Residue changes in a minibinder against KdsC

The target was 3-deoxy-D-manno-octulosonate 8-phosphate phosphatase KdsC, from Betaproteobacteria.

Target sequence: MSDALDDNARARARRLKLMAFDVDGVLSDGSLFYSDAGIEIKAFNTLDGLGLKMLQQAGITVAIITGRRARCVELRAQDLGIQHLYQAVDNKLETMRLLLAELGLGTDDAGYMGDDILDLPVMTACAFSATPGDGHALVQRYAALTTERHGGHGAVREACEFILDAQGKLAAALAPYLTMASR

Starting minibinder: RPKLPEPDPDRPFPPRPRPGSRPLFSAFTFRDGRYYRSVYFRDLRTGSIYVVSDVYDENGNFLYSEERPVR

Predicted starting complex, target first:
């Protein structure tokens, strides 16, 4: 049973050309921190950062699609070389379709990682979908991959490595770090 | 690393949309050495989608604004 589910998720990830991620509850743990000045602060995970860089180095376009707007997300995207950031999104599926059309892609080329029921329309339309281990139970039922790690705590890293492995690219992505260890 | 484009109170963003437009979402994208700060609009009179962008160089300096159709 779990091997058949894993094979299905790998098949859905095998041909991805684009992977988009939510922020809150995915790149972060879903906590919202407000300052007295109205500035929103988020905590991002460094494991996720390297995972996202490895996806991009493997030729997979990375996008962020979020219903919120925060400067810290813009800074994070810049730090990671993420060239596609969409904020204040009310309809994530519409936004995804517009992004894909601009890139000459379709939903069969795309994946989405989300954690809450508002993500279901875009997740079910995409060829591949992932959710963190602490994602909403209904989202977990529809996701192709539920990670063991939680949002903001390496779930995105786990999803990135799953995609790379399904495409036969994980060994190459890791090799620079393993050959230094063998010196 | 390049500076992020900063808000400029003397150049409100986005530039005035067409009358009768509804904002859909904002975008911050980087391509071909340029940053784009954009808002996608639906023109409620025609149903078409267009985007208004402020364009910046890789150092975060403003270059120009543009509007283009999407569909």
């Amino acid at each position: 049973m779990s091997d058949a589910l894993d094979d299905n998720a790998r098949a859905r990830a095998r041909r991805l050309k684009l992977m988009a991620f939510d922020v809150d509850g995915v790149l972060s743990d879903g906590s919202l921190f407000y300052s007295d000045a109205g500035i929103e602060i988020k905590a991002f995970n460094t494991l996720d950062g390297l995972g996202l860089k490895m996806l991009q180095q493997a030729g997979i376009t990375v996008a962020i699609i979020t219903g919120r707007r925060a400067r810290c997300v813009e800074l994070r995207a810049q730090d990671l070389g993420i060239q596609h950031l969409y904020q204040a999104v009310d309809n994530k599926l519409e936004t995804m379709r517009l992004l894909l059309a601009e890139l000459g892609l379709g939903t069969d080329d795309a994946g989405y990682m989300g954690d809450d029921i508002l993500d279901l329309p875009v997740m079910t339309a995409c060829a591949f979908s992932a959710t963190p281990g602490d994602g909403h139970a209904l989202v977990q039922r529809y996701a192709a991959l539920t990670t063991e790690r939680h949002g903001g705590h390496g779930a995105v890293r786990e999803a990135c490595e799953f995609i790379l492995d399904a495409q036969g690219k994980l060994a190459a992505a890791l090799a620079p770090y393993l050959t230094m260890a063998s010196r | 690393r390049p500076k992020l484009p900063e808000p400029d109170p003397d150049r409100p963003f986005p530039p005035r949309p067409r009358p009768g437009s509804r904002p859909l979402f904002s975008a911050f994208t980087f391509r071909d050495g340029r940053y784009y700060r954009s808002v996608y609009f639906r023109d409620l009179r025609t149903g078409s989608i267009y985007v208004v962008s402020d364009v910046y160089d890789e150092n975060g300096n403003f270059l120009y604004s543009e509007e283009r159709p999407v569909r």

All structures and binding outcomes here were computed predictions, not experimental measurements.

In round 1, the model suggested that F28→I + R37→N left affinity about where it was. On the binder's first strand, I28 kept phenylalanine's packing against target E74 and L85 and its backbone hydrogen bond with L85. On the second strand, N37 gave up a salt bridge to target E74 but also removed a positive charge near target R71. The starting design remained the running best.

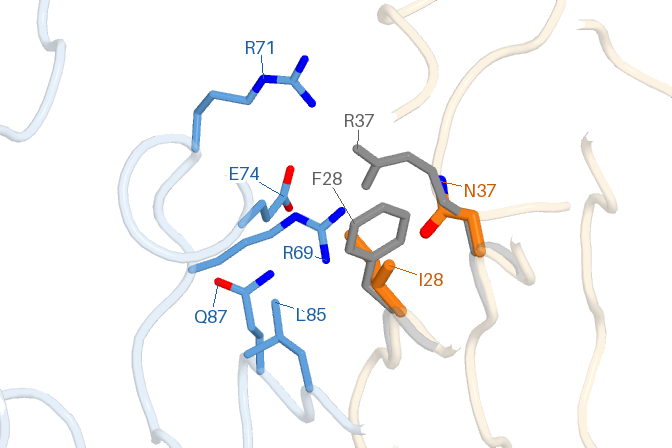
F28→I + R37→N, with old side chains in gray, new ones in orange, and target R69, R71, E74, L85 and Q87 in blue. Only one of the repeated predictions is pictured each time, with dashes for its possible hydrogen bonds; the text goes by what most predictions agree on, which may be fewer bonds.

In round 2, K3→N left predicted binding essentially as it was and was not kept. Both residues at this N-terminal loop position only grazed target Q78.

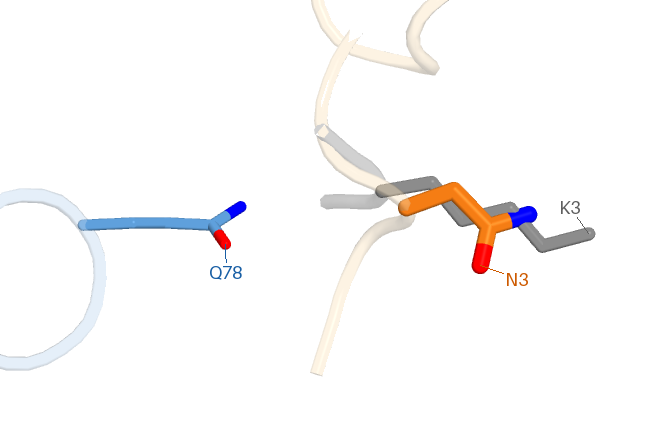
K3→N beside target Q78.

The round 3 variant, R37→N alone, had lower predicted affinity than the running best and was dropped. The salt bridge to target E74 disappeared, as did binder F28's packing on E74. The bridge therefore seemed worth the nearby like charge, and I28, which had stayed on E74, may have offset its loss in round 1.

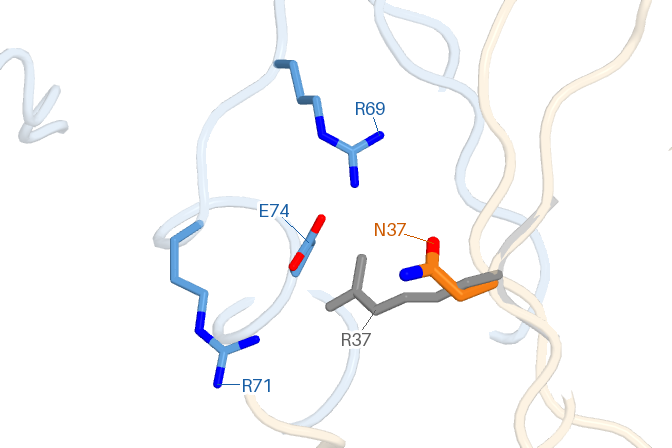
R37→N with target R69, R71 and E74.

In round 4, the modelled interface for S26→E + V70→A was likely better than that of the running best. On the first strand, serine had hydrogen-bonded to target R69. Glutamate formed a salt bridge with it, packed against target R69 and A88, and preserved the backbone pairing with target Q87. Binder loop position 70 only brushed target L98 and E102 either way, although the binder's own R71 now rested on E102. The charge pair was a plausible cause, but this round did not separate the changes. Both were carried forward.

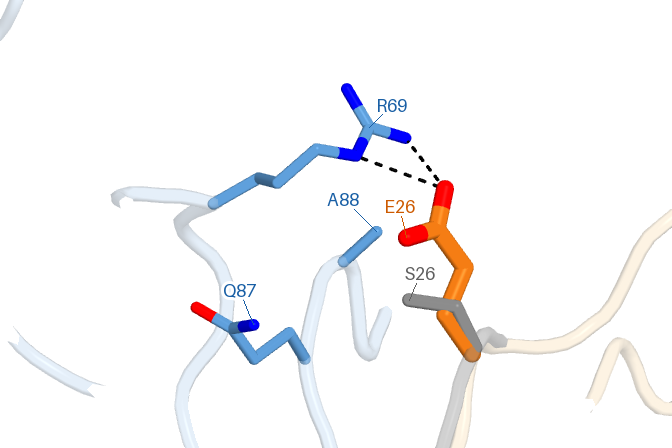
S26→E with target R69, Q87 and A88.

In round 5, the model indicated that E26→T lowered affinity. Threonine still bonded to the backbone of target Q87 but lost the salt bridge to target R69 and the packing on R69 and A88. This pointed to the value of glutamate's reach and charge, and E26 stayed.

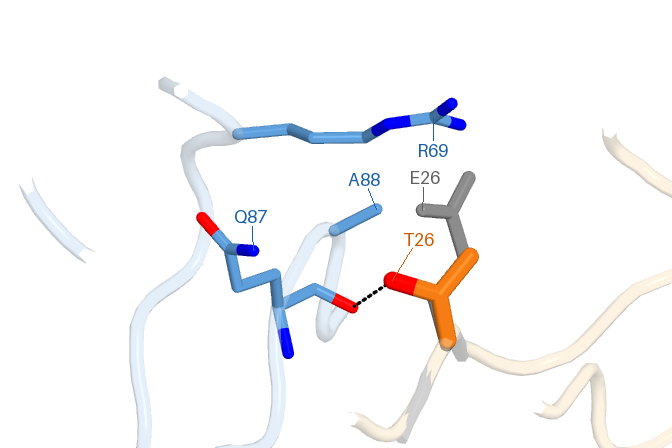
E26→T with target R69, Q87 and A88.

In round 6, L24→V made essentially no difference to predicted binding and was not adopted. Both side chains on this part of the first strand merely skimmed the target around A88, D90 and E94. Among shifts elsewhere, binder E6 lost its salt bridge to target R71, while binder T29 gained packing on target Y86.

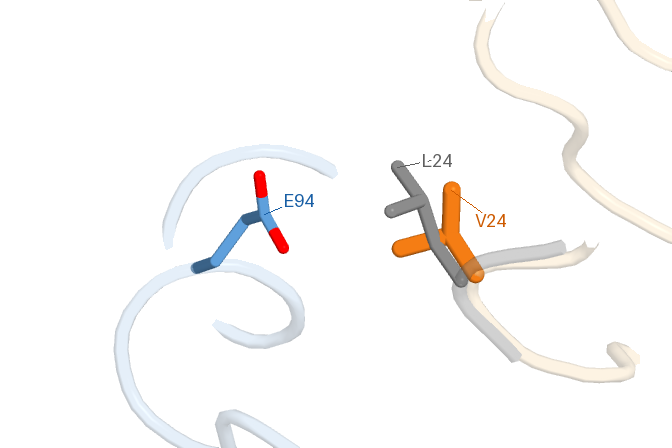
L24→V near target E94.

The round 7 variant, L4→F + F30→P, was similar to the running best in computed affinity. In the binder's loop, F4 stayed on target E74 and Q78 but traded target R71 and L75 for A77 and L85. On the first strand, P30, which has no amide hydrogen, lost the backbone bond to target Q83 while packing on Q83 and H84. Gains and losses may have cancelled, and neither change was kept.

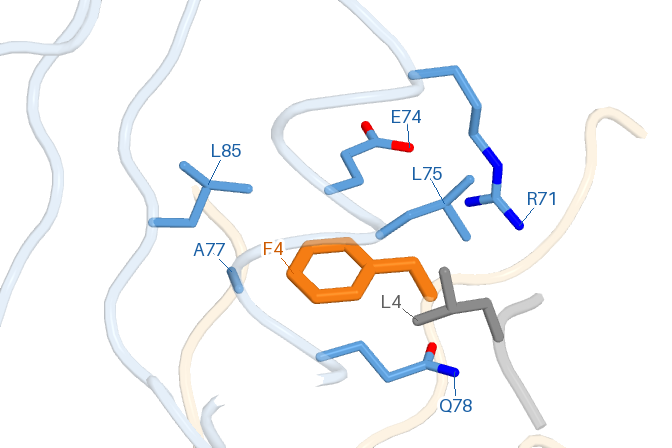
L4→F with target R71, E74, L75, A77, Q78 and L85.

In round 8, K3→N was tried on the updated running best, and the modelled interface was likely no better or worse. Contact with target Q78 was again marginal for both residues, and lysine remained.

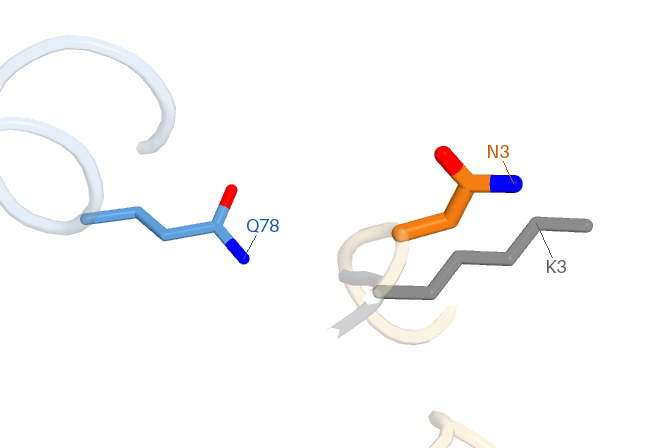
K3→N beside target Q78.

In round 9, the model suggested that L24→N + F25→L left affinity far lower. Binder position 24 remained peripheral. Its first-strand neighbor F25 had nestled among target Y86, V89, T95 and L98, and the smaller leucine no longer packed on L98. Binder F30 also lost its backbone bond and packing with target Q83. Poorer filling of this largely hydrophobic patch was a reasonable explanation, though N24 may have contributed. The pair was discarded.

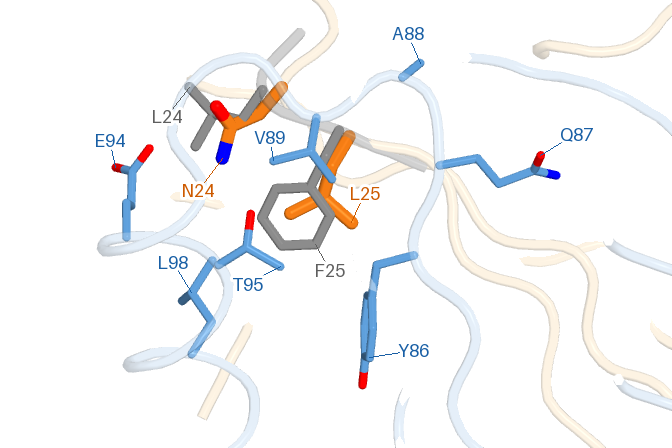
L24→N + F25→L with target residues including Y86, V89, E94, T95 and L98.

In round 10, K3→R + Y35→E left expected binding basically unchanged. Binder R3 scarcely reached target Q78. On the second strand, E35 gave up tyrosine's hydrogen bond to Q78 and placed a negative charge near target E74. The contacts did not clearly explain why this was tolerated. Neither change was retained.

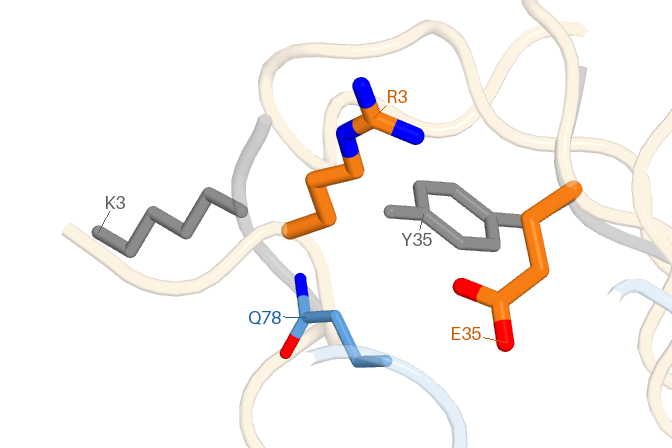
K3→R + Y35→E with target Q78.

The round 11 variant, E26→R + I49→F, had far lower predicted affinity than the running best and was rejected. Binder R26 replaced the salt bridge to target R69 with a meeting of two positive charges. On the third strand, F49 kept isoleucine's contact with target L98 and extended onto target E94, which lost its salt bridge to binder R42. Either disruption could have contributed.

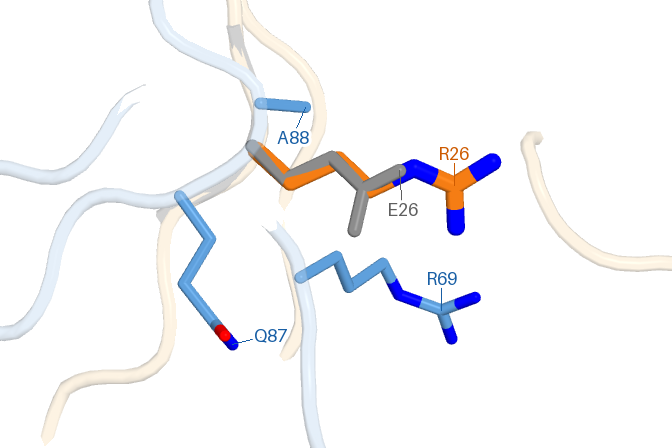
E26→R with target R69, Q87 and A88.

In round 12, the computed interface for P2→T was likely on a par with that of the running best. Threonine in the N-terminal loop made a backbone hydrogen bond to target Q78, which proline hardly contacted in the running best. This brought no evident benefit, and proline stayed.

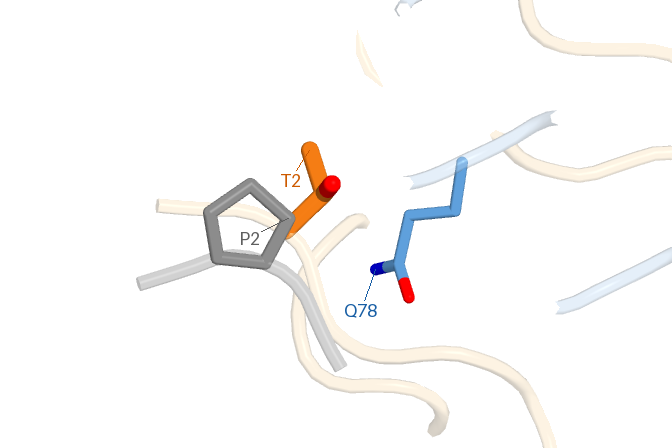
P2→T beside target Q78.

In round 13, the model indicated that L24→W + E26→R reduced affinity. Unlike leucine, binder W24 hydrogen-bonded to target D90 and packed against target E94, but binder I49 slipped off target L98. Binder R26 again faced target R69, so charge repulsion was a plausible cost in both R26 variants, although it was never tested alone. The running best was unchanged.

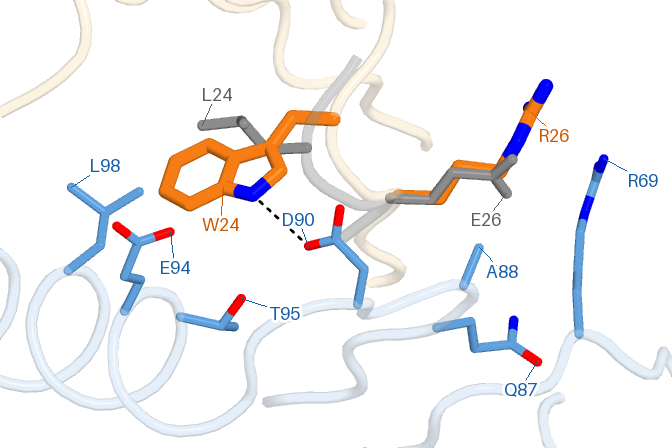
L24→W + E26→R with target residues including R69, Q87, D90 and E94.

In round 14, F25→Q sharply reduced predicted binding and was discarded. Glutamine still touched target V89 and T95 and added a hydrogen bond to T95, but lost the packing on target Y86 and L98. A polar bond apparently could not replace an aromatic ring in this patch.

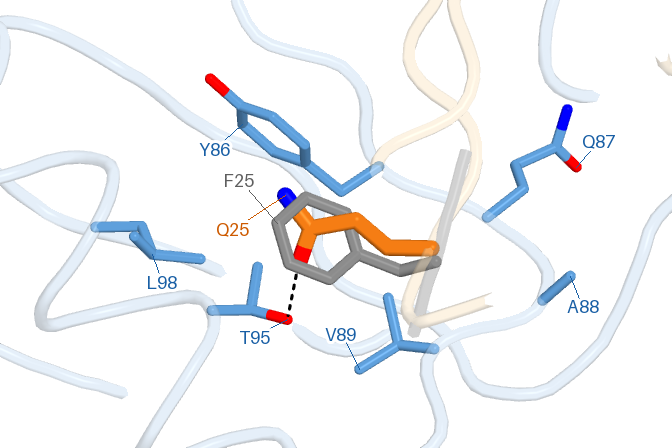
F25→Q with target residues including Y86, V89, T95 and L98.

The round 15 variant, F25→Y, had lower modelled affinity than the running best. Tyrosine packed against target Y86, V89, T95 and L98 just as phenylalanine had, so the contacts did not explain the decline. Its hydroxyl may have been costly in nonpolar surroundings. F25 was retained.

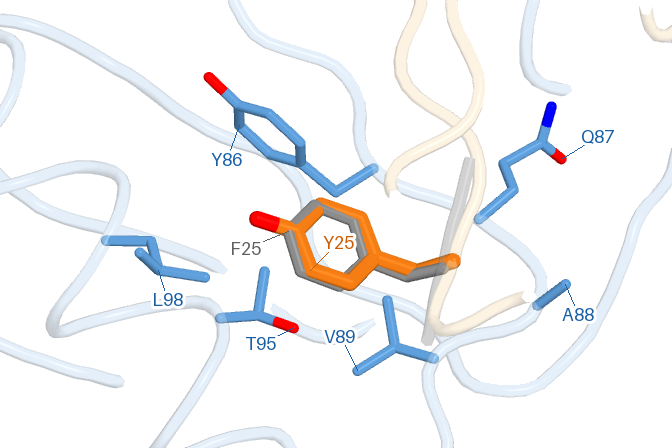
F25→Y with target residues including Y86, V89, T95 and L98.

In round 16, the predicted interface for F28→L was likely better than that of the running best, and the change was kept. Leucine preserved the first strand's packing on target E74 and L85 and its backbone bond with L85. The unchanged contacts offered no explanation, though leucine's shape may have fitted more easily. Isoleucine, of similar size, had been tried only alongside R37→N.

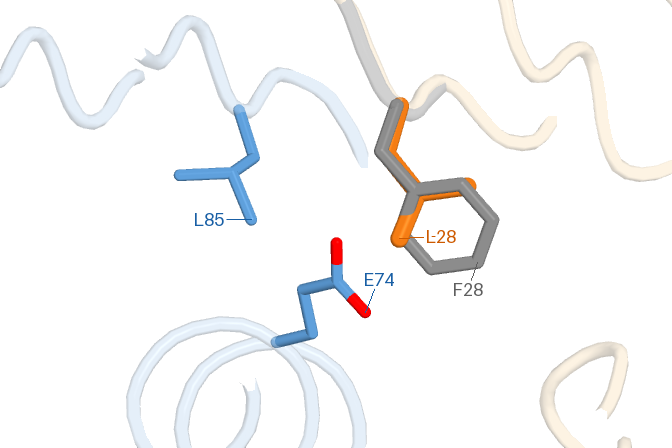
F28→L with target E74 and L85.

The best design overall carried S26→E + F28→L + V70→A. It was predicted to bind far better than the starting design, and its interface was modelled with confidence.

Final minibinder: RPKLPEPDPDRPFPPRPRPGSRPLFEALTFRDGRYYRSVYFRDLRTGSIYVVSDVYDENGNFLYSEERPAR

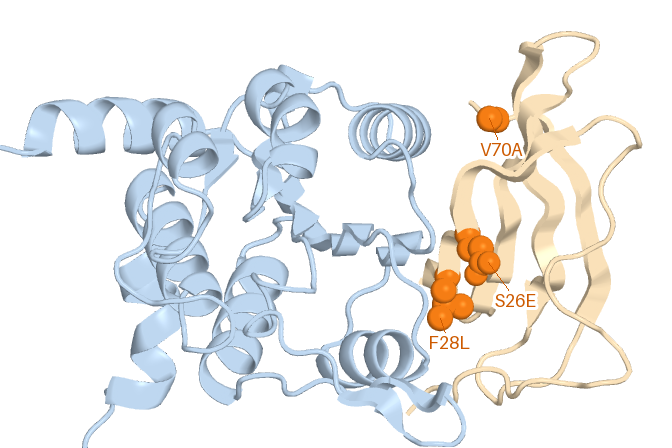
The final complex, with the target in pale blue, the binder in pale orange and side chains that differ from the start as orange spheres.

The predictions favored a binder strand paired with the target backbone, joining binder positions 26, 28 and 30 to target Q87, L85 and Q83. Along it, they preferred phenylalanine at 25 for the patch of target Y86, V89, T95 and L98, glutamate at 26 opposite target R69, and leucine at 28 against target E74 and L85. They also favored arginine at binder position 37, bridging to target E74. Salt bridges from binder R42 and R68 to target E94 and E102 flanked this core, though neither arginine was varied.

Binder positions 2 and 3 tolerated the substitutions tried, as did 4, 30 and 35 in paired changes, and 24 accepted valine. The predictions disfavored smaller or more polar residues at 25, threonine or a positive charge at 26, and removing the salt bridge at 37 on its own.